Substitutions in a nanobody against phosphoribosyl-ATP pyrophosphohydrolase

The surface of phosphoribosyl-ATP pyrophosphohydrolase covered by this nanobody centred on a helix bearing both leucines and glutamates, with a lysine- and arginine-rich segment nearby. No binding was measured; all structures and outcomes were computed predictions.

Target sequence: MKLSTLDQPLFDHLYSDIREFRSTFDLDIENPASLDAQADALHTSLAVEEMTELAEADSLVEQADAIVDSVYVLMGRLVHLGDKKIDDNIGISYLIDILLQMSERLGFSFIDCWNEVHSSNMSKVCRSQQQYDETEAFYAKQGVVLMASTKGDYIIAKCAQDVDVDGKLIRTGKVLKSVYYRPADLVKLVIR

Starting nanobody: EVQLLESGGGEVQPGGSLRLSCAASGFLSDFNIMSWYRQAPGKQREWVSTIFWHGFPLYAESVKGRFTISRDNAKNTLYLQMSSLRAEDTAVYYCAAGRYSFGGIPPYSADDYDYWGQGTLVTVKP

Predicted structure:
């Protein structure tokens, strides 16, 4: 196997971040038996969706977002399977390496954009009881009742019962963002 | 603002067919997933089928081969063609639309959709 950009240290960084994400949001990790035909089809369809968005992207920011999202999805399958080594799935490692080479050609730091997206995703959850209490108070003002799902040190706020807020139905079980959530901002990372 | 309205529900004999429609109003270019869910009385909401903007459709195992999801871009309408209906398909069927992200949870392992319809009842007689 010959890769130009992806090495084991970078792979480990990506793997660790996706493992954190999947564990936090109750997605399967390191469990090949749970990758049934339905899960396999989902992983594949997500990859097709992100790579199609990359092909249709019209700006550097859209290209950077689609490249990061494509790697995020591809690593999602590897973490689901427990493929911890760069050569456990050679085909996916080549696809990731090609996407990293595209970022080099486009002139932005893949890892800076990845870290921004991952930090944003992880900011959706509460990191303390205080953050959860503030988030609960915010949603209570809108008539939304929360329930908490605890995952290690993280608390995930979920909608406790169906509610209509200004004509938008919020369903029981929907993950609701912490008031400390920060959207990813790739503009400053790709445009000088 | 996107609004979703389901229609086409009703009573049907076992083995029969129905076509559900979900008319979407408003601007749809902000999302990349539409799905059908159902909820039988006293049960949790169950994923049925998903169609992506560019990917291929997915189906729950319980409906695979009997249900077909499709969309008509000209009419902004999502469809669910149901055939070989069984008593266990009796439920209120909901249309949902959203834009998944990696914090947004995959469509059938967590119901993270931004827009939902009010539902249409399908009753399959014993």
């Amino acid at each position: 196997m010959k890769l130009s950009t992806l090495d084991q240290p970078l792979f480990d960084h990506l793997y660790s971040d996706i493992r954190e994400f999947r564990s936090t949001f109750d997605l399967d990790i390191e469990n090949p038996a749970s990758l049934d035909a339905q899960a396999d089809a989902l992983h594949t369809s997500l990859a097709v969706e992100e790579m199609t968005e990359l092909a249709e992207a019209d700006s550097l920011v859209e290209q950077a977002d689609a490249i990061v999202d494509s790697v995020y999805v591809l690593m999602g399958r590897l973490v689901h399977l427990g493929d911890k080594k760069i050569d456990d799935n050679i085909g996916i490692s080549y696809l990731i390496d090609i996407l990293l080479q595209m970022s080099e050609r486009l002139g932005f730091s893949f890892i800076d954009c990845w870290n921004e997206v991952h930090s944003s995703n992880m900011s959706k959850v509460c990191r303390s009881q205080q953050q959860y209490d503030e988030t609960e108070a915010f949603y209570a003002k809108q008539g939304v009742v929360l329930m908490a799902s605890t995952k290690g040190d993280y608390i995930i706020a979920k909608c406790a019962q169906d509610v209509d807020v200004d004509g938008k139905l919020i369903r029981t079980g929907k993950v609701l963002k912490s008031v400390y959530y920060r959207p990813a901002d790739l503009v400053k990372l790709v445009i000088r | 603002e996107v609004q979703l309205l389901e229609s086409g529900g009703g009573e049907v004999q076992p083995g029969g067919s129905l076509r559900l429609s979900c008319a979407a109003s408003g601007f749809l270019s902000d999302f990349n997933i539409m799905s059908w869910y159902r909820q039988a009385p006293g049960k949790q909401r169950e994923w049925v089928s998903t169609i992506f903007w560019h990917g291929f459709p997915l189906y729950a195992e319980s409906v695979k081969g009997r249900f077909t999801i499709s969309r008509d871009n000209a009419k902004n309408t999502l469809y669910l063609q149901m055939s070989s209906l069984r008593a266990e398909d009796t439920a209120v069927y909901y249309c949902a639309a959203g834009r998944y992200s990696f914090g947004g949870i995959p469509p059938y392992s967590a119901d993270d959709y931004d827009y939902w319809g009010q539902g249409t009842l399908v009753t399959v007689k014993p």

Residues were numbered sequentially along each chain, without an antibody numbering scheme. The nanobody engaged the target mainly through its CDR2 and CDR3 loops. Each design was made from, and compared with, the best sequence so far, called the parent sequence.

The first substitution, F52L, replaced a CDR2 ring that rested on target S45 and L46. If it was introduced, binding was predicted to weaken. Leucine only grazed the helix, suggesting that it filled the space less well than phenylalanine.

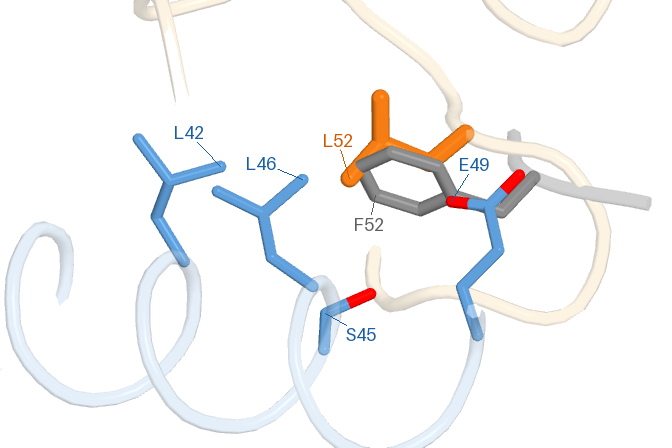
F52L with target L42, S45, L46 and E49, showing the old side chain in gray, the new in orange and target residues in blue. In every panel, a dashed line is a polar contact in that particular model; the discussion ignores those that don't recur across predictions.

F56T/Y59H changed two CDR2 residues: F56 lay against target A41, T44 and S45, while Y59 brushed target Q38. The pair was a predicted winner and entered the parent sequence. T56 hydrogen-bonded to target E49, as did the backbone of binder W53, while H59 made no steady contact. A small hydroxyl side chain probably suited the glutamate, although this design did not separate the two substitutions.

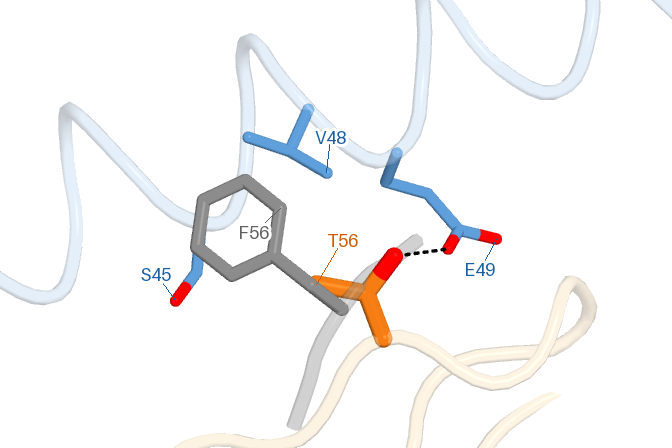
F56T with target S45, V48 and E49, the old binder laid onto the new pose.

T56H replaced the new threonine, which touched target S45, V48 and E49. It seemed to diminish predicted affinity. Histidine kept only the V48 contact, and the backbone hydrogen bonds from binder W53 and P57 to the helix disappeared. The ring may have prevented CDR2 from settling closely.

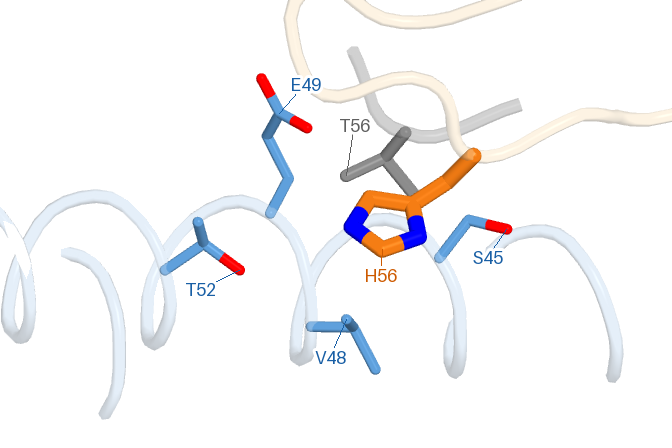
T56H with target S45, V48, E49 and T52.

F52K/F102E put charges in place of F52, which contacted target L46 and E49, and F102 in CDR3, which skimmed target F21. The design was computed to underperform the parent sequence by a wide margin. It yielded no reliable binding arrangement. Burying a charge may have been costly, but neither substitution could be blamed alone.

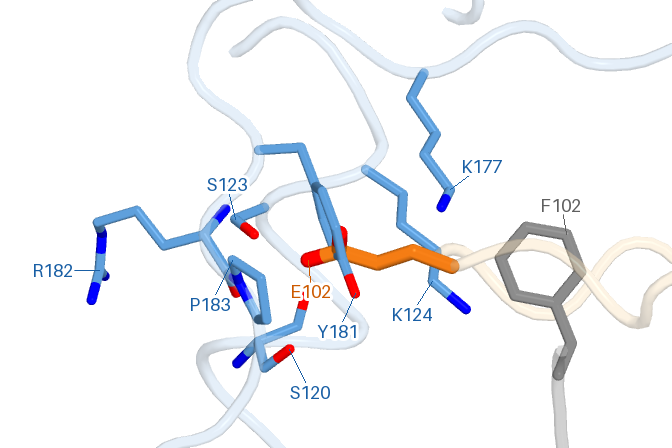
F102E laid onto the earlier design's pose, with target residues including S120, K124, K177 and Y181.

Y108S removed a CDR3 ring lying against target Q38 and L42. Where it was made, modelled affinity slipped. Serine scarcely reached Q38 and lost L42, so its hydroxyl was apparently no replacement for the broad face of tyrosine.

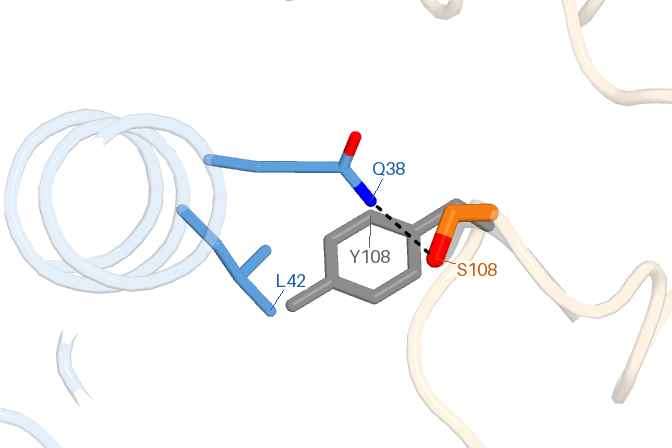
Y108S beside target Q38 and L42.

S101W enlarged a CDR3 residue in light contact with target K124. If tryptophan was placed here, binding was expected to weaken greatly. The nanobody could not be positioned with confidence, perhaps because the site lacked room for so large a ring.

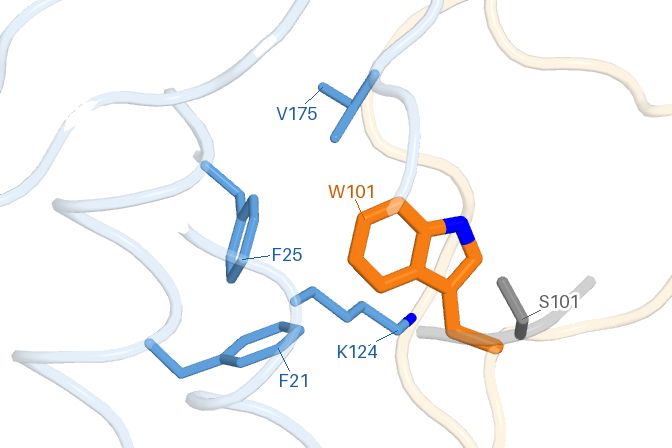
S101W with target F21, F25, K124 and V175.

G55W added a side chain where CDR2 just brushed target E49. It was a loser for predicted binding. Tryptophan reached target S45, but neighbouring binder residues lost a hydrogen bond to target E49 and packing against V48 and E53. Glycine's small size or backbone freedom probably helped the loop fit.

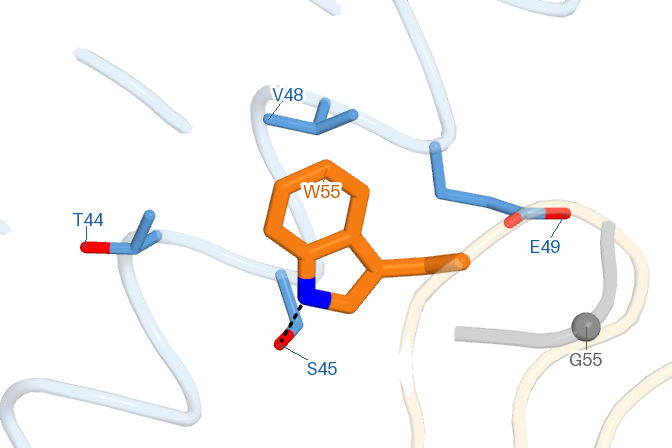
G55W with target T44, S45, V48 and E49, the old binder laid onto the new pose.

Y100P replaced a CDR3 tyrosine resting on target L46. It appeared to diminish predicted affinity sharply, and no dependable complex emerged. Proline removes the aromatic surface and constrains the backbone, and either could have been responsible.

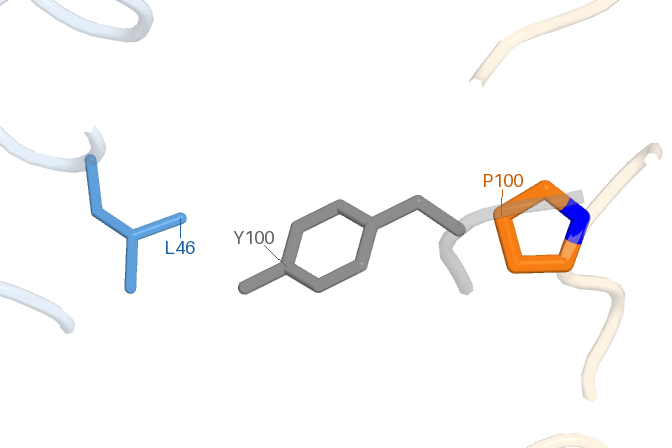
Y100P laid onto the earlier design's pose, beside target L46.

T56S removed a methyl group from the threonine that contacted target S45, V48 and E49. The design roughly matched the parent sequence in the predictions and was not carried forward. Serine lost the V48 packing but still hydrogen-bonded to E49, suggesting that the hydroxyl mattered more than the methyl.

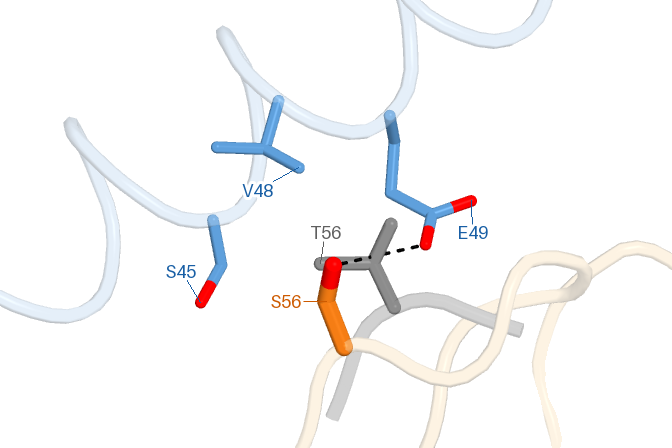
T56S with target S45, V48 and E49.

F52H changed the ring lying against target L46 and E49. Where histidine took its place, computed affinity fell steeply. No trustworthy pose remained. Together with the leucine and lysine designs, this suggested a need for a side chain both large and nonpolar.

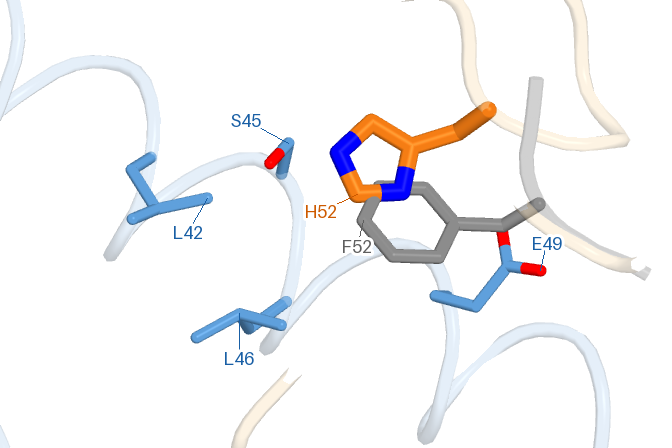
F52H with target L42, S45, L46 and E49.

H54N replaced a CDR2 histidine that lay along target E49, T52 and E53 and hydrogen-bonded to target E56. If asparagine was introduced, binding was predicted to become much weaker. The nanobody's placement was uncertain, but a short, neutral amide plausibly could not reach across this acidic patch.

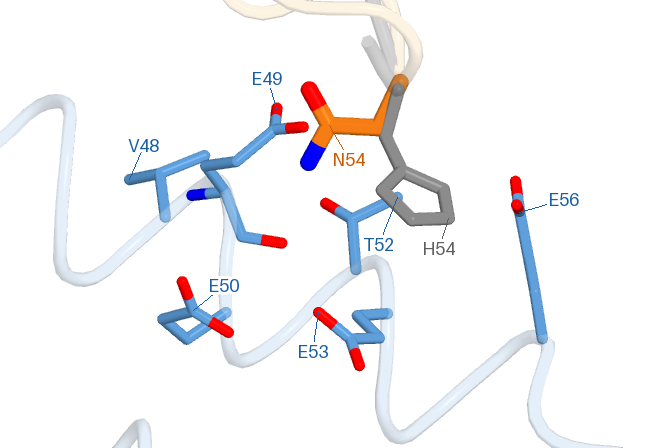
H54N laid onto the earlier design's pose, with target residues including E49, T52, E53 and E56.

T56F/I105V restored phenylalanine in place of the threonine bonded to target E49, and shortened a CDR3 isoleucine touching target F21 and F25. The pair was a predicted loser. F56 contacted only target S45, V105 shifted to target L27, and binder W53 and P57 lost their backbone hydrogen bonds. The resemblance to T56H pointed to bulk at position 56, although valine may have contributed.

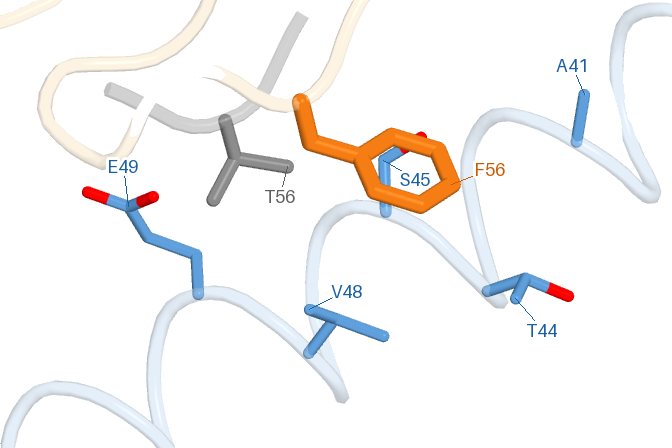
T56F with target A41, T44, S45, V48 and E49.

A110E replaced a CDR3 alanine that scarcely reached target R171. It seemed to enhance predicted affinity and joined the parent sequence. Glutamate lay against the arginine and formed a salt bridge with it, so added reach and opposite charge probably explained the gain.

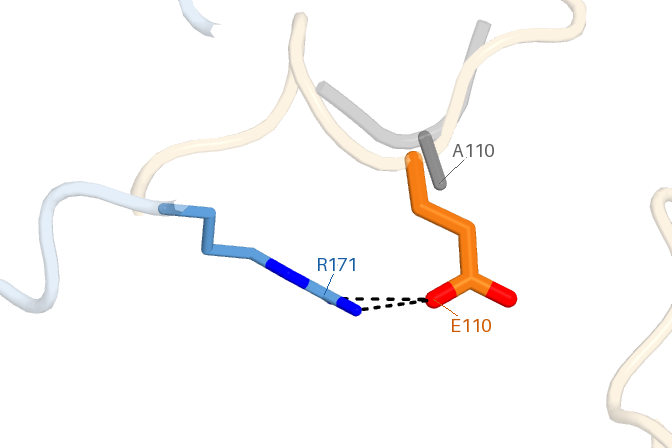
A110E beside target R171.

H54K exchanged the histidine that spanned target E49, T52, E53 and E56. The design was computed to outperform the parent sequence and replaced it. Lysine preserved the packing and the backbone hydrogen bond to E49, and made a salt bridge with E56. A backbone hydrogen bond also appeared between binder E61 and target Q38. Lysine is more consistently charged than histidine, which likely suited the clustered glutamates.

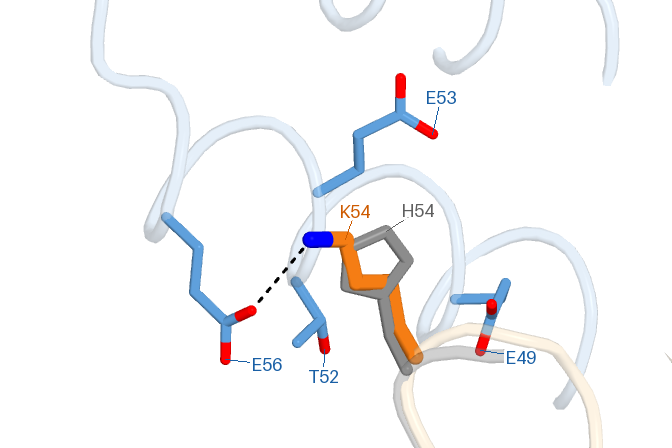
H54K with target E49, T52, E53 and E56.

P57T replaced a CDR2 proline whose backbone hydrogen-bonded to target S45. Where it was made, modelled affinity declined. That bond vanished, as did those from binder H59 and E61 to target Q38, although binder W53 gained contacts. Proline's rigidity may have held this stretch of backbone in place.

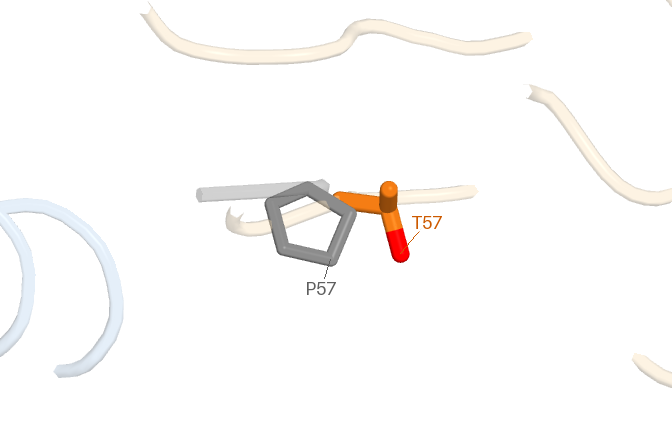
P57T, with no target residue close enough to be drawn.

K54N removed the lysine paired with target E56. If asparagine was put here, binding was expected to weaken severely. As with H54N, no convincing complex was obtained, supporting the inference that this position needed enough length to reach the glutamate.

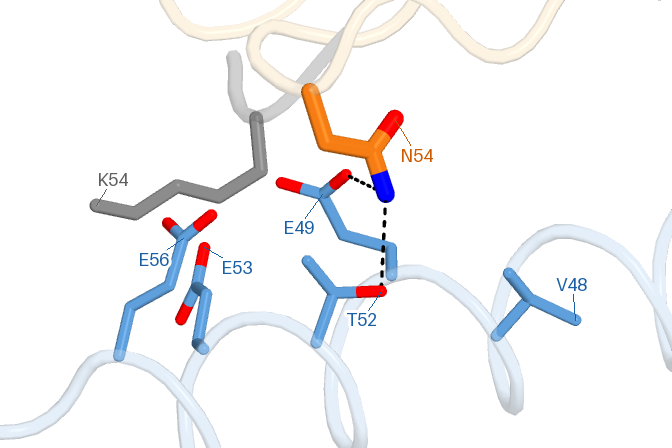
K54N with target V48, E49, T52, E53 and E56.

T56R/I105R replaced the threonine hydrogen-bonded to target E49 and the isoleucine now resting on target F21 and L27. It was a heavy loser for predicted binding. R56 bonded to target S45 instead of E49, R105 kept only target L27, and binder P57, H59 and E61 lost backbone hydrogen bonds. Positive charge near the glutamates was evidently not enough, and arginine was probably too bulky or polar at one or both sites.

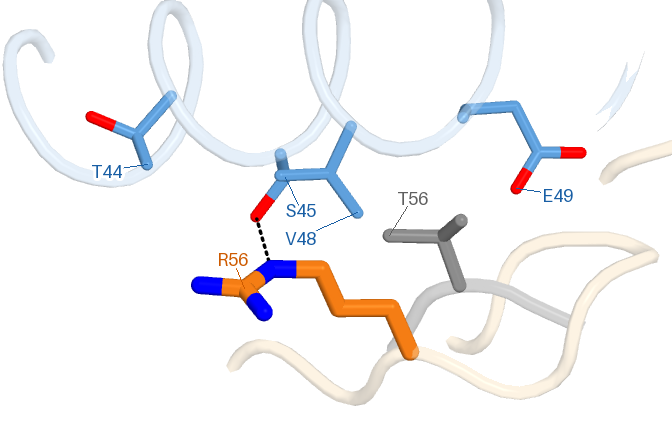
T56R with target T44, S45, V48 and E49.

F102I/P107D altered two CDR3 residues: F102 grazed target F21, and P107 sat against target L42. The pair seemed to diminish predicted affinity greatly. I102 gained contacts with target E50, D69 and V73, but D107 held none steadily, and binder P57 and H59 lost backbone hydrogen bonds. Placing an acid beside a leucine was a plausible cause, though it was not tested alone.

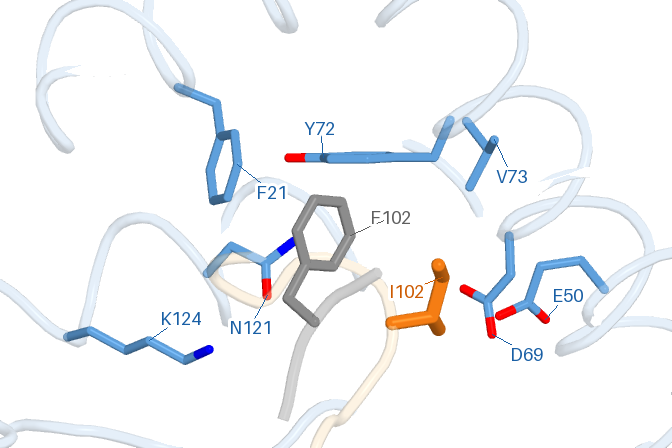
F102I with target residues including F21, E50, D69 and V73.

The best design carried H54K/F56T/Y59H/A110E. It was predicted to bind far better than the starting nanobody, and its interface was modelled with confidence.

Final sequence: EVQLLESGGGEVQPGGSLRLSCAASGFLSDFNIMSWYRQAPGKQREWVSTIFWKGTPLHAESVKGRFTISRDNAKNTLYLQMSSLRAEDTAVYYCAAGRYSFGGIPPYSEDDYDYWGQGTLVTVKP

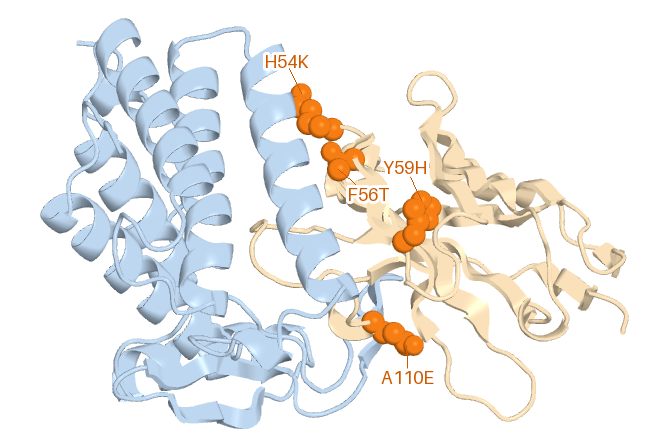
The whole final complex, with the target pale blue, the binder pale orange and the side chains that differ from the start as orange spheres.

The predictions favored a CDR2 fitted closely to the target helix: a large nonpolar ring at binder position 52 against target L46, a long positive side chain at 54 reaching target E56, and threonine or serine at 56 bonding to target E49. Binder G55 and P57 were best retained, probably for loop shape, while the contribution of H59 was never isolated. In CDR3, they favored tyrosines at 100 and 108, a small residue at 101 and glutamate at 110 facing target R171. Nonpolar residues at binder positions 105 and 107 also appeared preferable, though only paired substitutions tested them. The changes to avoid in the binder were bulk at 55, 56 or 101, asparagine at 54, proline at 100, and smaller or polar replacements for the rings covering the target's leucines.